# Side-chain changes in a nanobody against a PemK/MazF family toxin

The target is a type II toxin-antitoxin system PemK/MazF family toxin from Nonomuraea: MRVIQGEIWLADLGDPTGREQGFRRPVLVVSNDGFNTATPVKIVVPLTTTNRGWDNHISVSCDGTGLEKPSWAMVEHVRSVSAQRFTRRIGIAPDEVVREIIDWLTDAL

The starting binder is a nanobody (VHH): DVQLVESGGGLVQPGGSLRLSCAASESIFRSFMMAWYRQGPGEQRELVAVIILKDNTYYADSVKGRFTISRDNAKNMVYLLMSNLRPEDTAVYYCNRGHEDPWGQGTQVTVSS

Here is the predicted structure of the unmutated complex.
């Protein structure tokens, strides 16, 4: 499965036990394309439709991205996710948005 | 360009330990992810470990529980502590900022059977 930096995928982030439903949430891929091609996991930031007004929640417009609602990337929740948990490609964010998210990630160090 | 220099490899007996080091020519403090890869004889380069930010880590199943990735931003260093080494761990080991940099020379780890 081909996954590209900046793509937005619906991912099952929850516990896959039989009694608990997976927690499905859009995620934005922040790992670079060399990493994405060479590895079975992707580094992603989950998106929310809830605007909490926090500086580390980066706006991701629904215009041109495939999202149905304005969304925010919760950079504090960056994580590795197996590509097997990706269920549907939603779209892709502009490079400017991806760079802003990565800048926030590097600023958190 | 950031240049990455791997060191700390060598010949070790099965069950032994090594600590690999990755030195950067400039600050890697601002890089949100660092990774170790390895390439065995006749094999493709494969991911071994990733560190995201300060302490969020991922490991390949083949090394989980035996290898530990860490970073020291003040020293511009990334480490891979390898324990309980096996012949299958024999490879040239490389570090990279998630495949963004030119590959360095790597450091050879040989686990004698």
């Amino acid at each position: 499965m081909r996954v590209i930096q900046g793509e937005i995928w619906l991912a099952d982030l929850g516990d896959p036990t039989g009694r608990e439903q997976g927690f499905r949430r859009p995620v934005l891929v922040v790992s670079n394309d060399g990493f994405n091609t060479a590895t079975p996991v992707k580094i992603v930031v989950p998106l929310t439709t809830t605007n909490r007004g926090w500086d580390n929640h980066i706006s991701v417009s629904c215009d041109g991205t495939g999202l149905e609602k304005p969304s925010w990337a919760m950079v504090e929740h960056v994580r590795s996710v197996s590509a097997q948990r990706f269920t549907r490609r939603i779209g892709i964010a502009p490079d400017e948005v991806v760079r802003e998210i990565i800048d926030w990630l590097t600023d958190a160090l | 360009d950031v240049q990455l220099v791997e060191s700390g490899g060598g010949l070790v007996q099965p069950g032994g330990s090594l600590r690999l080091s990755c030195a950067a020519s400039e600050s890697i403090f601002r890089s949100f992810m660092m990774a170790w890869y390895r390439q065995g004889p006749g094999e493709q380069r494969e991911l071994v470990a990733v560190i995201i930010l300060k302490d969020n880590t991922y490991y390949a199943d083949s090394v989980k529980g035996r290898f530990t990735i860490s970073r020291d931003n003040a020293k511009n260093m990334v480490y891979l502590l390898m324990s309980n080494l096996r012949p299958e761990d024999t490879a040239v080991y490389y570090c990279n900022r998630g495949h963004e940099d030119p590959w360095g020379q790597g450091t050879q780890v040989t686990v004698s059977s």

The site is largely hydrophobic. In CDR1, binder Phe32 meets target Val30, Ile102 and Leu105, while binder Met33 lies against target Phe35 and Ile43. CDR2 covers target Phe35, Val41, Ile43, Val78 and Leu109, and CDR3 sits beside target Asn32 and the adjoining helix.

Each effect reported here rests on a computational assessment of a predicted complex, so neither structures nor outcomes are measured. Numbering is sequential along each chain and follows no antibody scheme. Every change is made in the template, the best binder so far.

## Step 1: Phe29Leu, Ser31Leu, Asn56Arg

Together, Phe29Leu, Ser31Leu and Asn56Arg are predicted to diminish binding sharply. In the template, binder Phe29 and Ser31 only graze the target, while binder Asn56 hydrogen-bonds to the backbone of target Val78. The variant cannot be placed reliably, leaving the cause open, and is dropped.

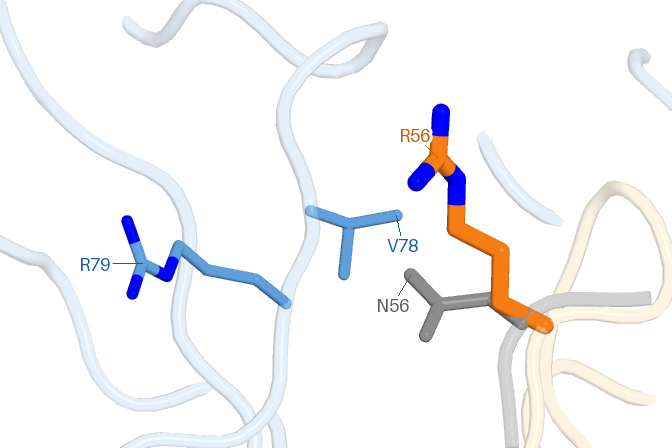
Asn56Arg is laid onto the template's pose near target Val78 and Arg79, with the old side chain gray, the new one orange and target residues blue. Here and below, any dashes link polar atoms that lie close in one sampled model; the text follows the consensus of the predictions, so the two can differ.

## Step 2: Lys54Ser

Lys54Ser alone is predicted to diminish binding greatly. The CDR2 lysine rests against target Leu109, which serine may be too short to reach. No dependable pose emerges to test that idea, and lysine stays.

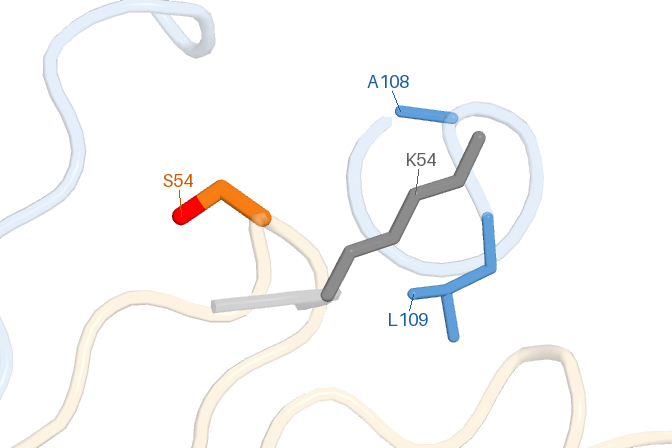
Lys54Ser is laid onto the template's pose beside target Ala108 and Leu109.

## Step 3: Phe29Leu, Asn56Ile, Gly98Asn

Phe29Leu, Asn56Ile and Gly98Asn are predicted to boost binding greatly, and all three enter the template. In CDR3, Asn98 keeps glycine's backbone hydrogen bond to target Asn32, packs against that residue and adds a backbone-to-backbone bond with target Phe35. Binder Ile56 gives up the bond to target Val78, and binder Leu29 remains peripheral. The new contacts point to position 98, although this step does not isolate it.

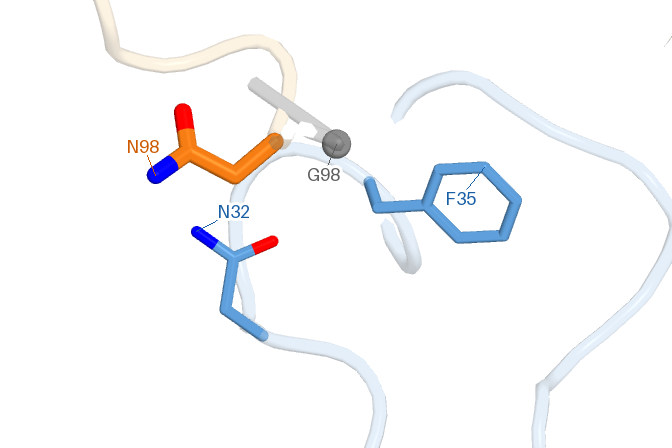
Gly98Asn is shown with target Asn32 and Phe35.

## Step 4: Arg30Trp, Ser31Ala, Ile52Val

Combining Arg30Trp, Ser31Ala and Ile52Val is predicted to diminish binding markedly, so none is kept. Binder Trp30 gains packing and a backbone hydrogen bond with target Thr106, and binder Ala31 stays marginal. In CDR2, Val52 holds target Ile43 but loses Val78 and Arg79, and binder Leu47 and Lys54 also shed contacts. These losses may outweigh the tryptophan's gains.

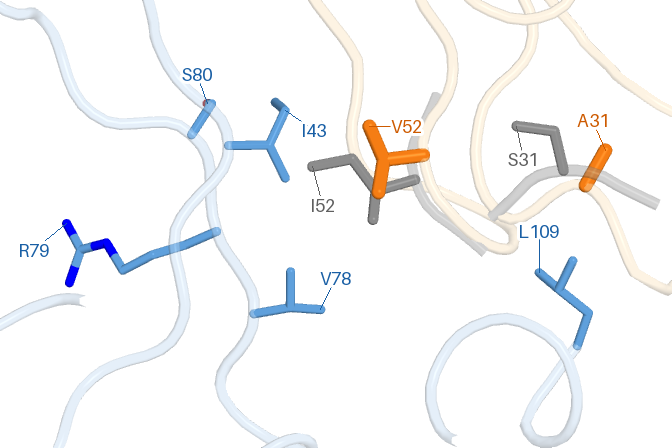
Ile52Val and Ser31Ala appear with target Ile43, Val78, Arg79, Ser80 and Leu109.

## Step 5: Asn98Gly

The reversion Asn98Gly is predicted to diminish binding steeply. Glycine only brushes target Asn32, Gly34 and Phe35, and packing loosens in CDR1 and CDR2, although binder Arg97 and Glu100 pick up contacts with target Asn32. This single change shows the value of the asparagine, which is retained and may help seat the neighboring loops.

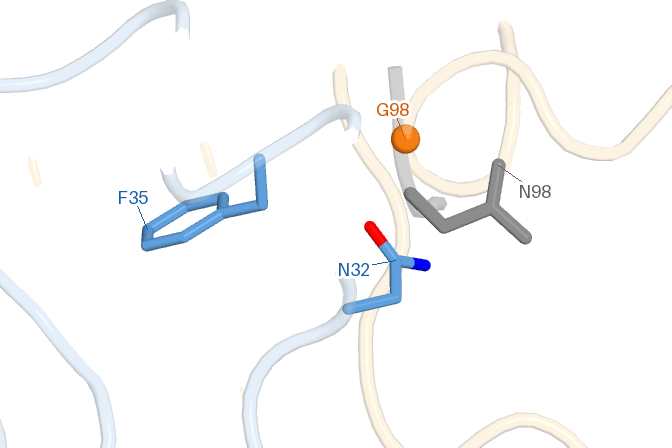
Asn98Gly is shown beside target Asn32 and Phe35.

## Step 6: Ser31Thr, Ile52Val, Glu100Met

Ser31Thr, Ile52Val and Glu100Met are predicted to diminish binding severely and are discarded. Valine again shortens binder Ile52, and methionine removes the carboxylate through which binder Glu100 bonds to the backbone of target Gly34. Either could matter, but the modelled complex is too uncertain to tell.

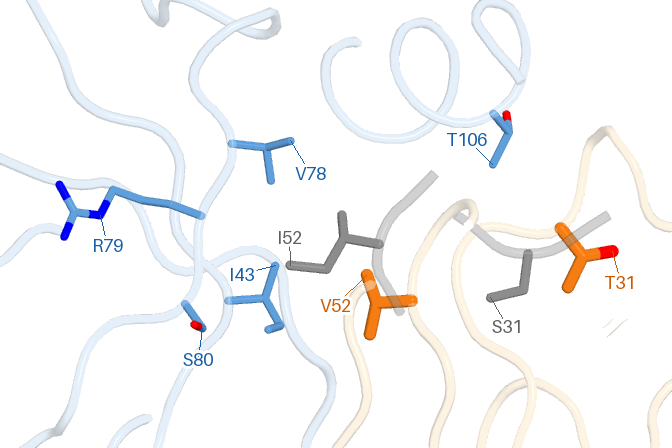
Ile52Val and Ser31Thr appear with target Ile43, Val78, Arg79, Ser80 and Thr106.

## Step 7: Met33Phe

Met33Phe is predicted to boost binding and joins the template. Like methionine, the CDR1 phenylalanine contacts target Phe35 and Ile43, but its rigid ring plausibly fills this hydrophobic patch better. Binder Phe32 now reaches target Ile43 too. Binder Lys54 leaves target Leu109, so that contact appears dispensable here.

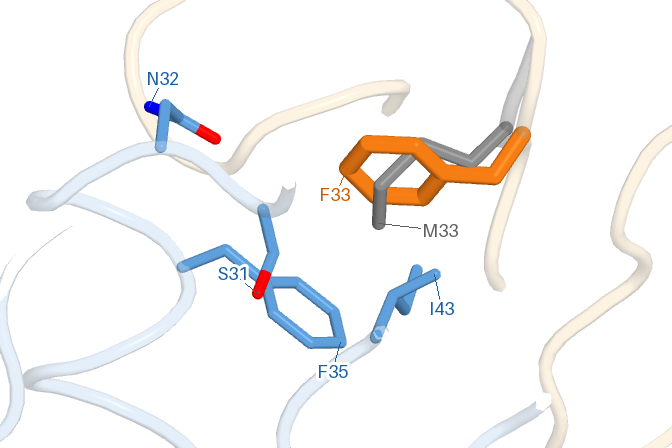
Met33Phe is shown among target Ser31, Asn32, Phe35 and Ile43.

## Step 8: Phe32Trp, Ile52Gly, His99Phe

As a set, Phe32Trp, Ile52Gly and His99Phe are predicted to diminish binding strongly, and the template stands. Binder Trp32 gains a hydrogen bond to target Thr106 but loses target Ile43, while binder Phe99 adds target Phe35. Binder Gly52 makes no lasting contact, and its neighbor Leu53 releases target Val78. The stripped CDR2 surface is a likely contributor.

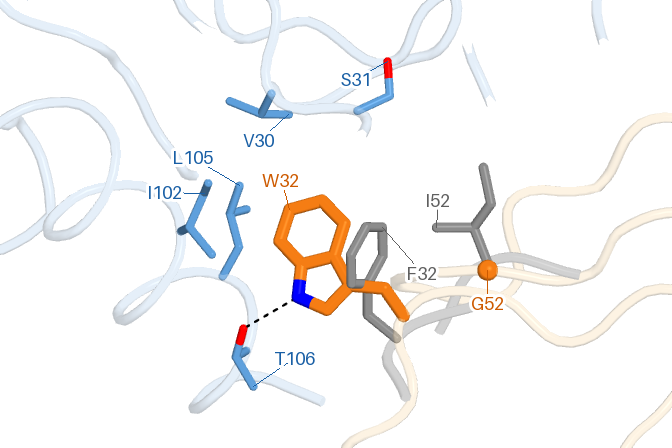
Phe32Trp and Ile52Gly appear with target Val30, Ile102, Leu105 and Thr106, the old binder laid onto the new pose.

## Step 9: Ile56Thr

Ile56Thr is predicted to diminish binding, so isoleucine remains. At the edge of the CDR2 interface, isoleucine skims target Val78 and Arg79, and threonine only Val78. Farther off, binder Phe32 loses target Ile43, while binder Leu53 and Arg71 gain target Leu109. The local contacts explain little, and the binder may be settling differently.

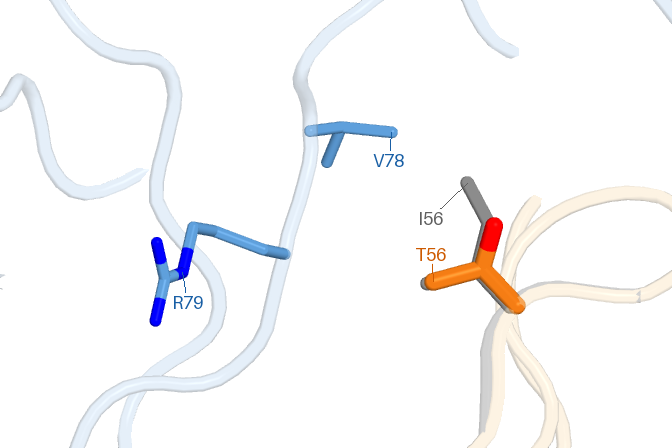
Ile56Thr is shown near target Val78 and Arg79.

## Step 10: Leu53Ile, Tyr58Arg, Asn98His

Leu53Ile, Tyr58Arg and Asn98His are predicted to diminish binding greatly and are not adopted. Each alters an existing contact: binder Leu53 with target Val78 and Leu105, binder Tyr58 with target Val41, and binder Asn98 with target Asn32 and Phe35. A charged arginine may suit the valine poorly, but without a trustworthy pose no change can be singled out.

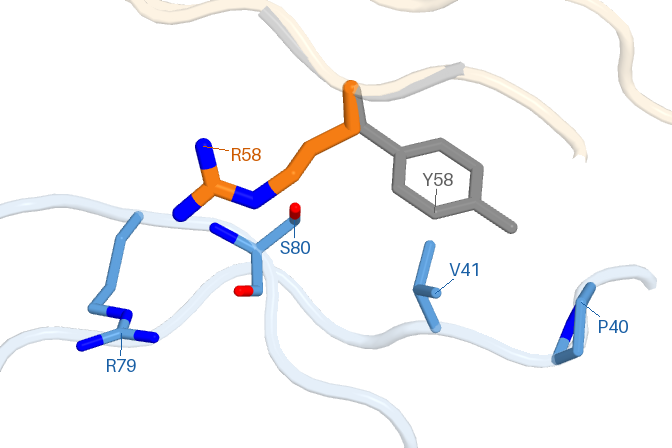
Tyr58Arg is laid onto the template's pose near target Pro40, Val41, Arg79 and Ser80.

## Step 11: Ser31Lys

On its own, Ser31Lys is predicted to diminish binding. Both side chains merely graze target Leu109 from CDR1, yet binder Glu100 loses its packing and hydrogen bond with target Gly34. The cost may therefore be indirect, and serine stays.

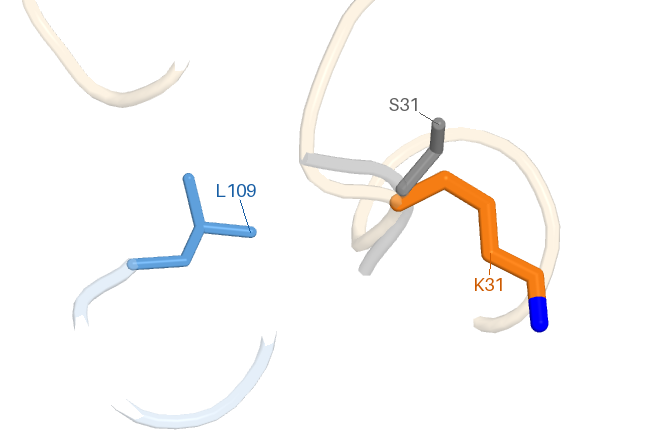
Ser31Lys is shown with target Leu109.

## Step 12: Arg30Gln, Ile52Leu, Glu100Gln

Arg30Gln, Ile52Leu and Glu100Gln are predicted to diminish binding sharply and are set aside. Binder Arg30 is peripheral in the template. Leucine moves the branch point of the well-packed binder Ile52, and glutamine neutralizes binder Glu100, which bonds to target Asn32 and Gly34. Shape or charge could be responsible, but the variant's placement is unresolved.

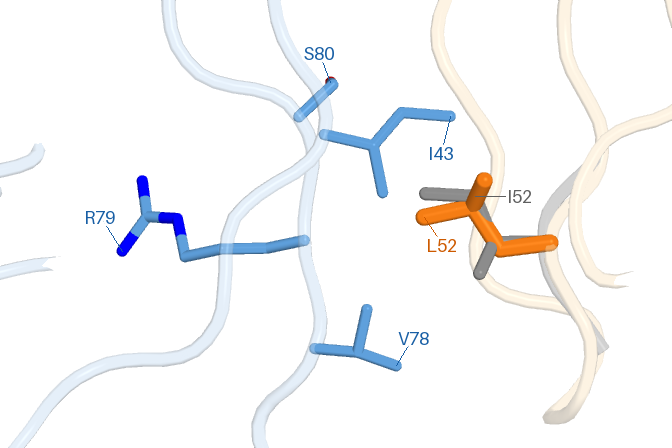
Ile52Leu is laid onto the template's pose among target Ile43, Val78, Arg79 and Ser80.

## Step 13: Leu29Ile

Leu29Ile is predicted to leave binding essentially unchanged. Either isomer scarcely reaches target Leu109 from CDR1, which probably makes branching unimportant here. The template keeps leucine.

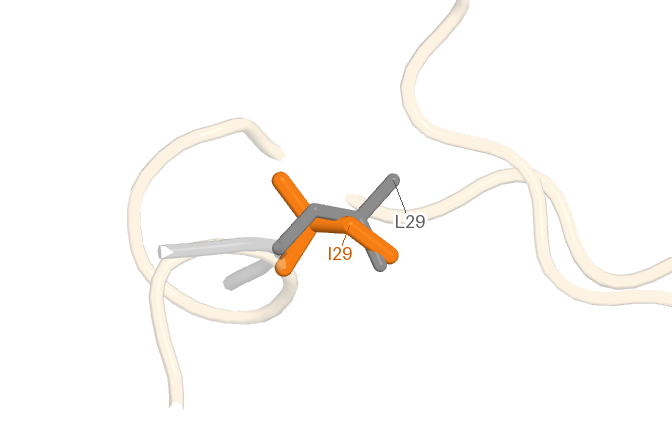
Leu29Ile is shown with no target residue close enough to draw.

## Step 14: Phe32Trp, Phe33Trp, Asn98Asp

Introducing Phe32Trp, Phe33Trp and Asn98Asp is predicted to diminish binding heavily, and none is carried forward. Binder Trp33 keeps the same partners, but binder Trp32 loses target Ile102. Binder Asp98 still lies against target Asn32 without the backbone hydrogen bonds, and binder Glu100 parts from target Gly34. Bulkier rings, the added charge or both may unseat CDR3.

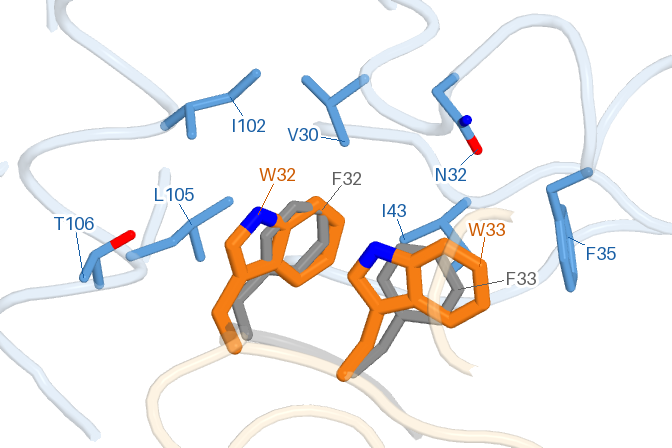
Phe32Trp and Phe33Trp appear with target Val30, Phe35, Ile43, Ile102 and Leu105.

## Step 15: Phe32Leu, Lys54Ser, Tyr58Asn

Phe32Leu, Lys54Ser and Tyr58Asn are predicted to diminish binding greatly, leaving the template as it is. The binder loses the ring that spans target Val30, Ile43, Ile102 and Leu105 and the ring that covers target Val41. Binder Lys54 has no stable contact to lose. Reduced hydrophobic coverage is a possible cause, though no credible pose supports it.

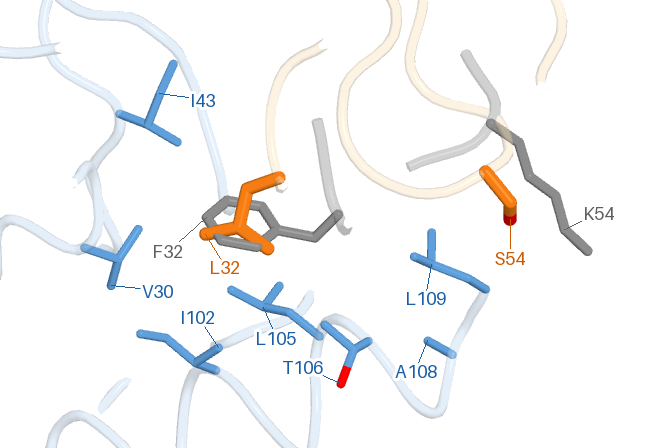
Phe32Leu and Lys54Ser appear with target Val30, Ile43, Ile102, Leu105 and Leu109.

## Step 16: Val50Leu

Val50Leu is predicted to boost binding and is adopted. The longer CDR2 side chain keeps target Phe35 and extends to target Ile43, probably filling space on the patch shared with binder Phe33. The gain comes even though binder Glu100 loses its hydrogen bond to target Gly34.

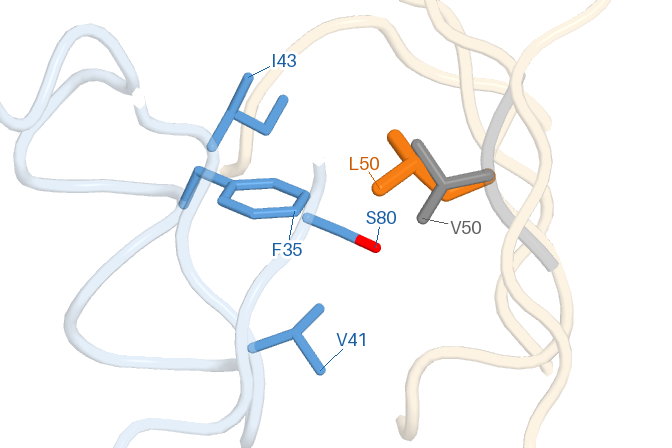
Val50Leu is shown with target Phe35, Val41, Ile43 and Ser80.

## Step 17: Phe32Met

Phe32Met is predicted to diminish binding, and phenylalanine is kept. Methionine holds target Val30 and Leu105 but loses Ile43 and Ile102, suggesting that a slender chain cannot span this patch as the ring does. The restored bond from binder Glu100 to target Gly34 does not compensate.

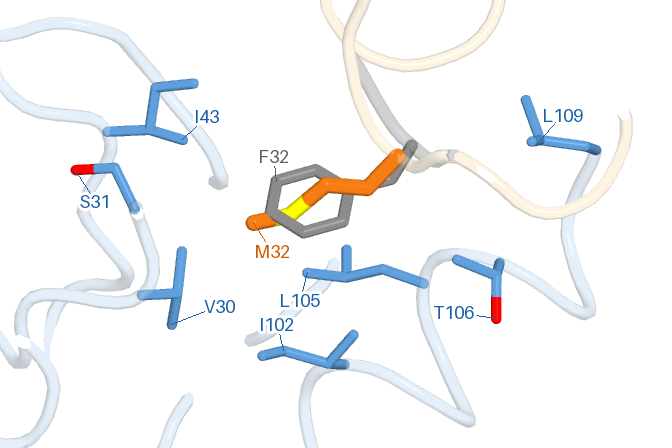
Phe32Met is shown among target Val30, Ile43, Ile102 and Leu105.

## The design with Phe29Leu, Met33Phe, Val50Leu, Asn56Ile and Gly98Asn

The best design overall comes from step 16 and is predicted to bind far better than the start, with a confidently modelled interface: DVQLVESGGGLVQPGGSLRLSCAASESILRSFFMAWYRQGPGEQRELVALIILKDITYYADSVKGRFTISRDNAKNMVYLLMSNLRPEDTAVYYCNRNHEDPWGQGTQVTVSS

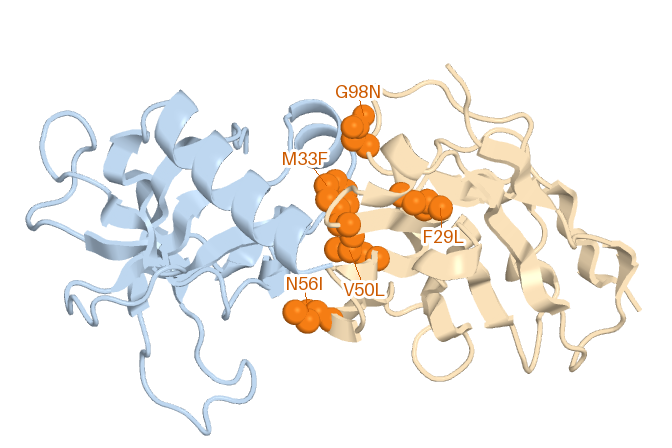
The whole final complex shows the target in pale blue and the binder in pale orange, with side chains that differ from the start as orange spheres.

The predictions favor closely fitted hydrophobic side chains around target Phe35 and Ile43, supplied by binder Phe33 and Leu50. Binder Phe32 extends this surface to target Val30, Ile102 and Leu105. Binder Ile52 and Leu53 cover target Val78, and binder Tyr58 covers target Val41. In CDR3, asparagine is strongly favored over glycine at position 98. It rests on target Asn32 in the final model, although its earlier hydrogen bonds are not evident there.

The predictions argue against binder Met32, Lys31, Thr56 and especially Ser54, even though the last three lie at the margins, whereas position 29 accepts leucine or isoleucine. Every variant with tryptophan at 32, or with Ile52 or Tyr58 replaced, also fares much worse. Those changes always come with others, so the case for avoiding them is less certain.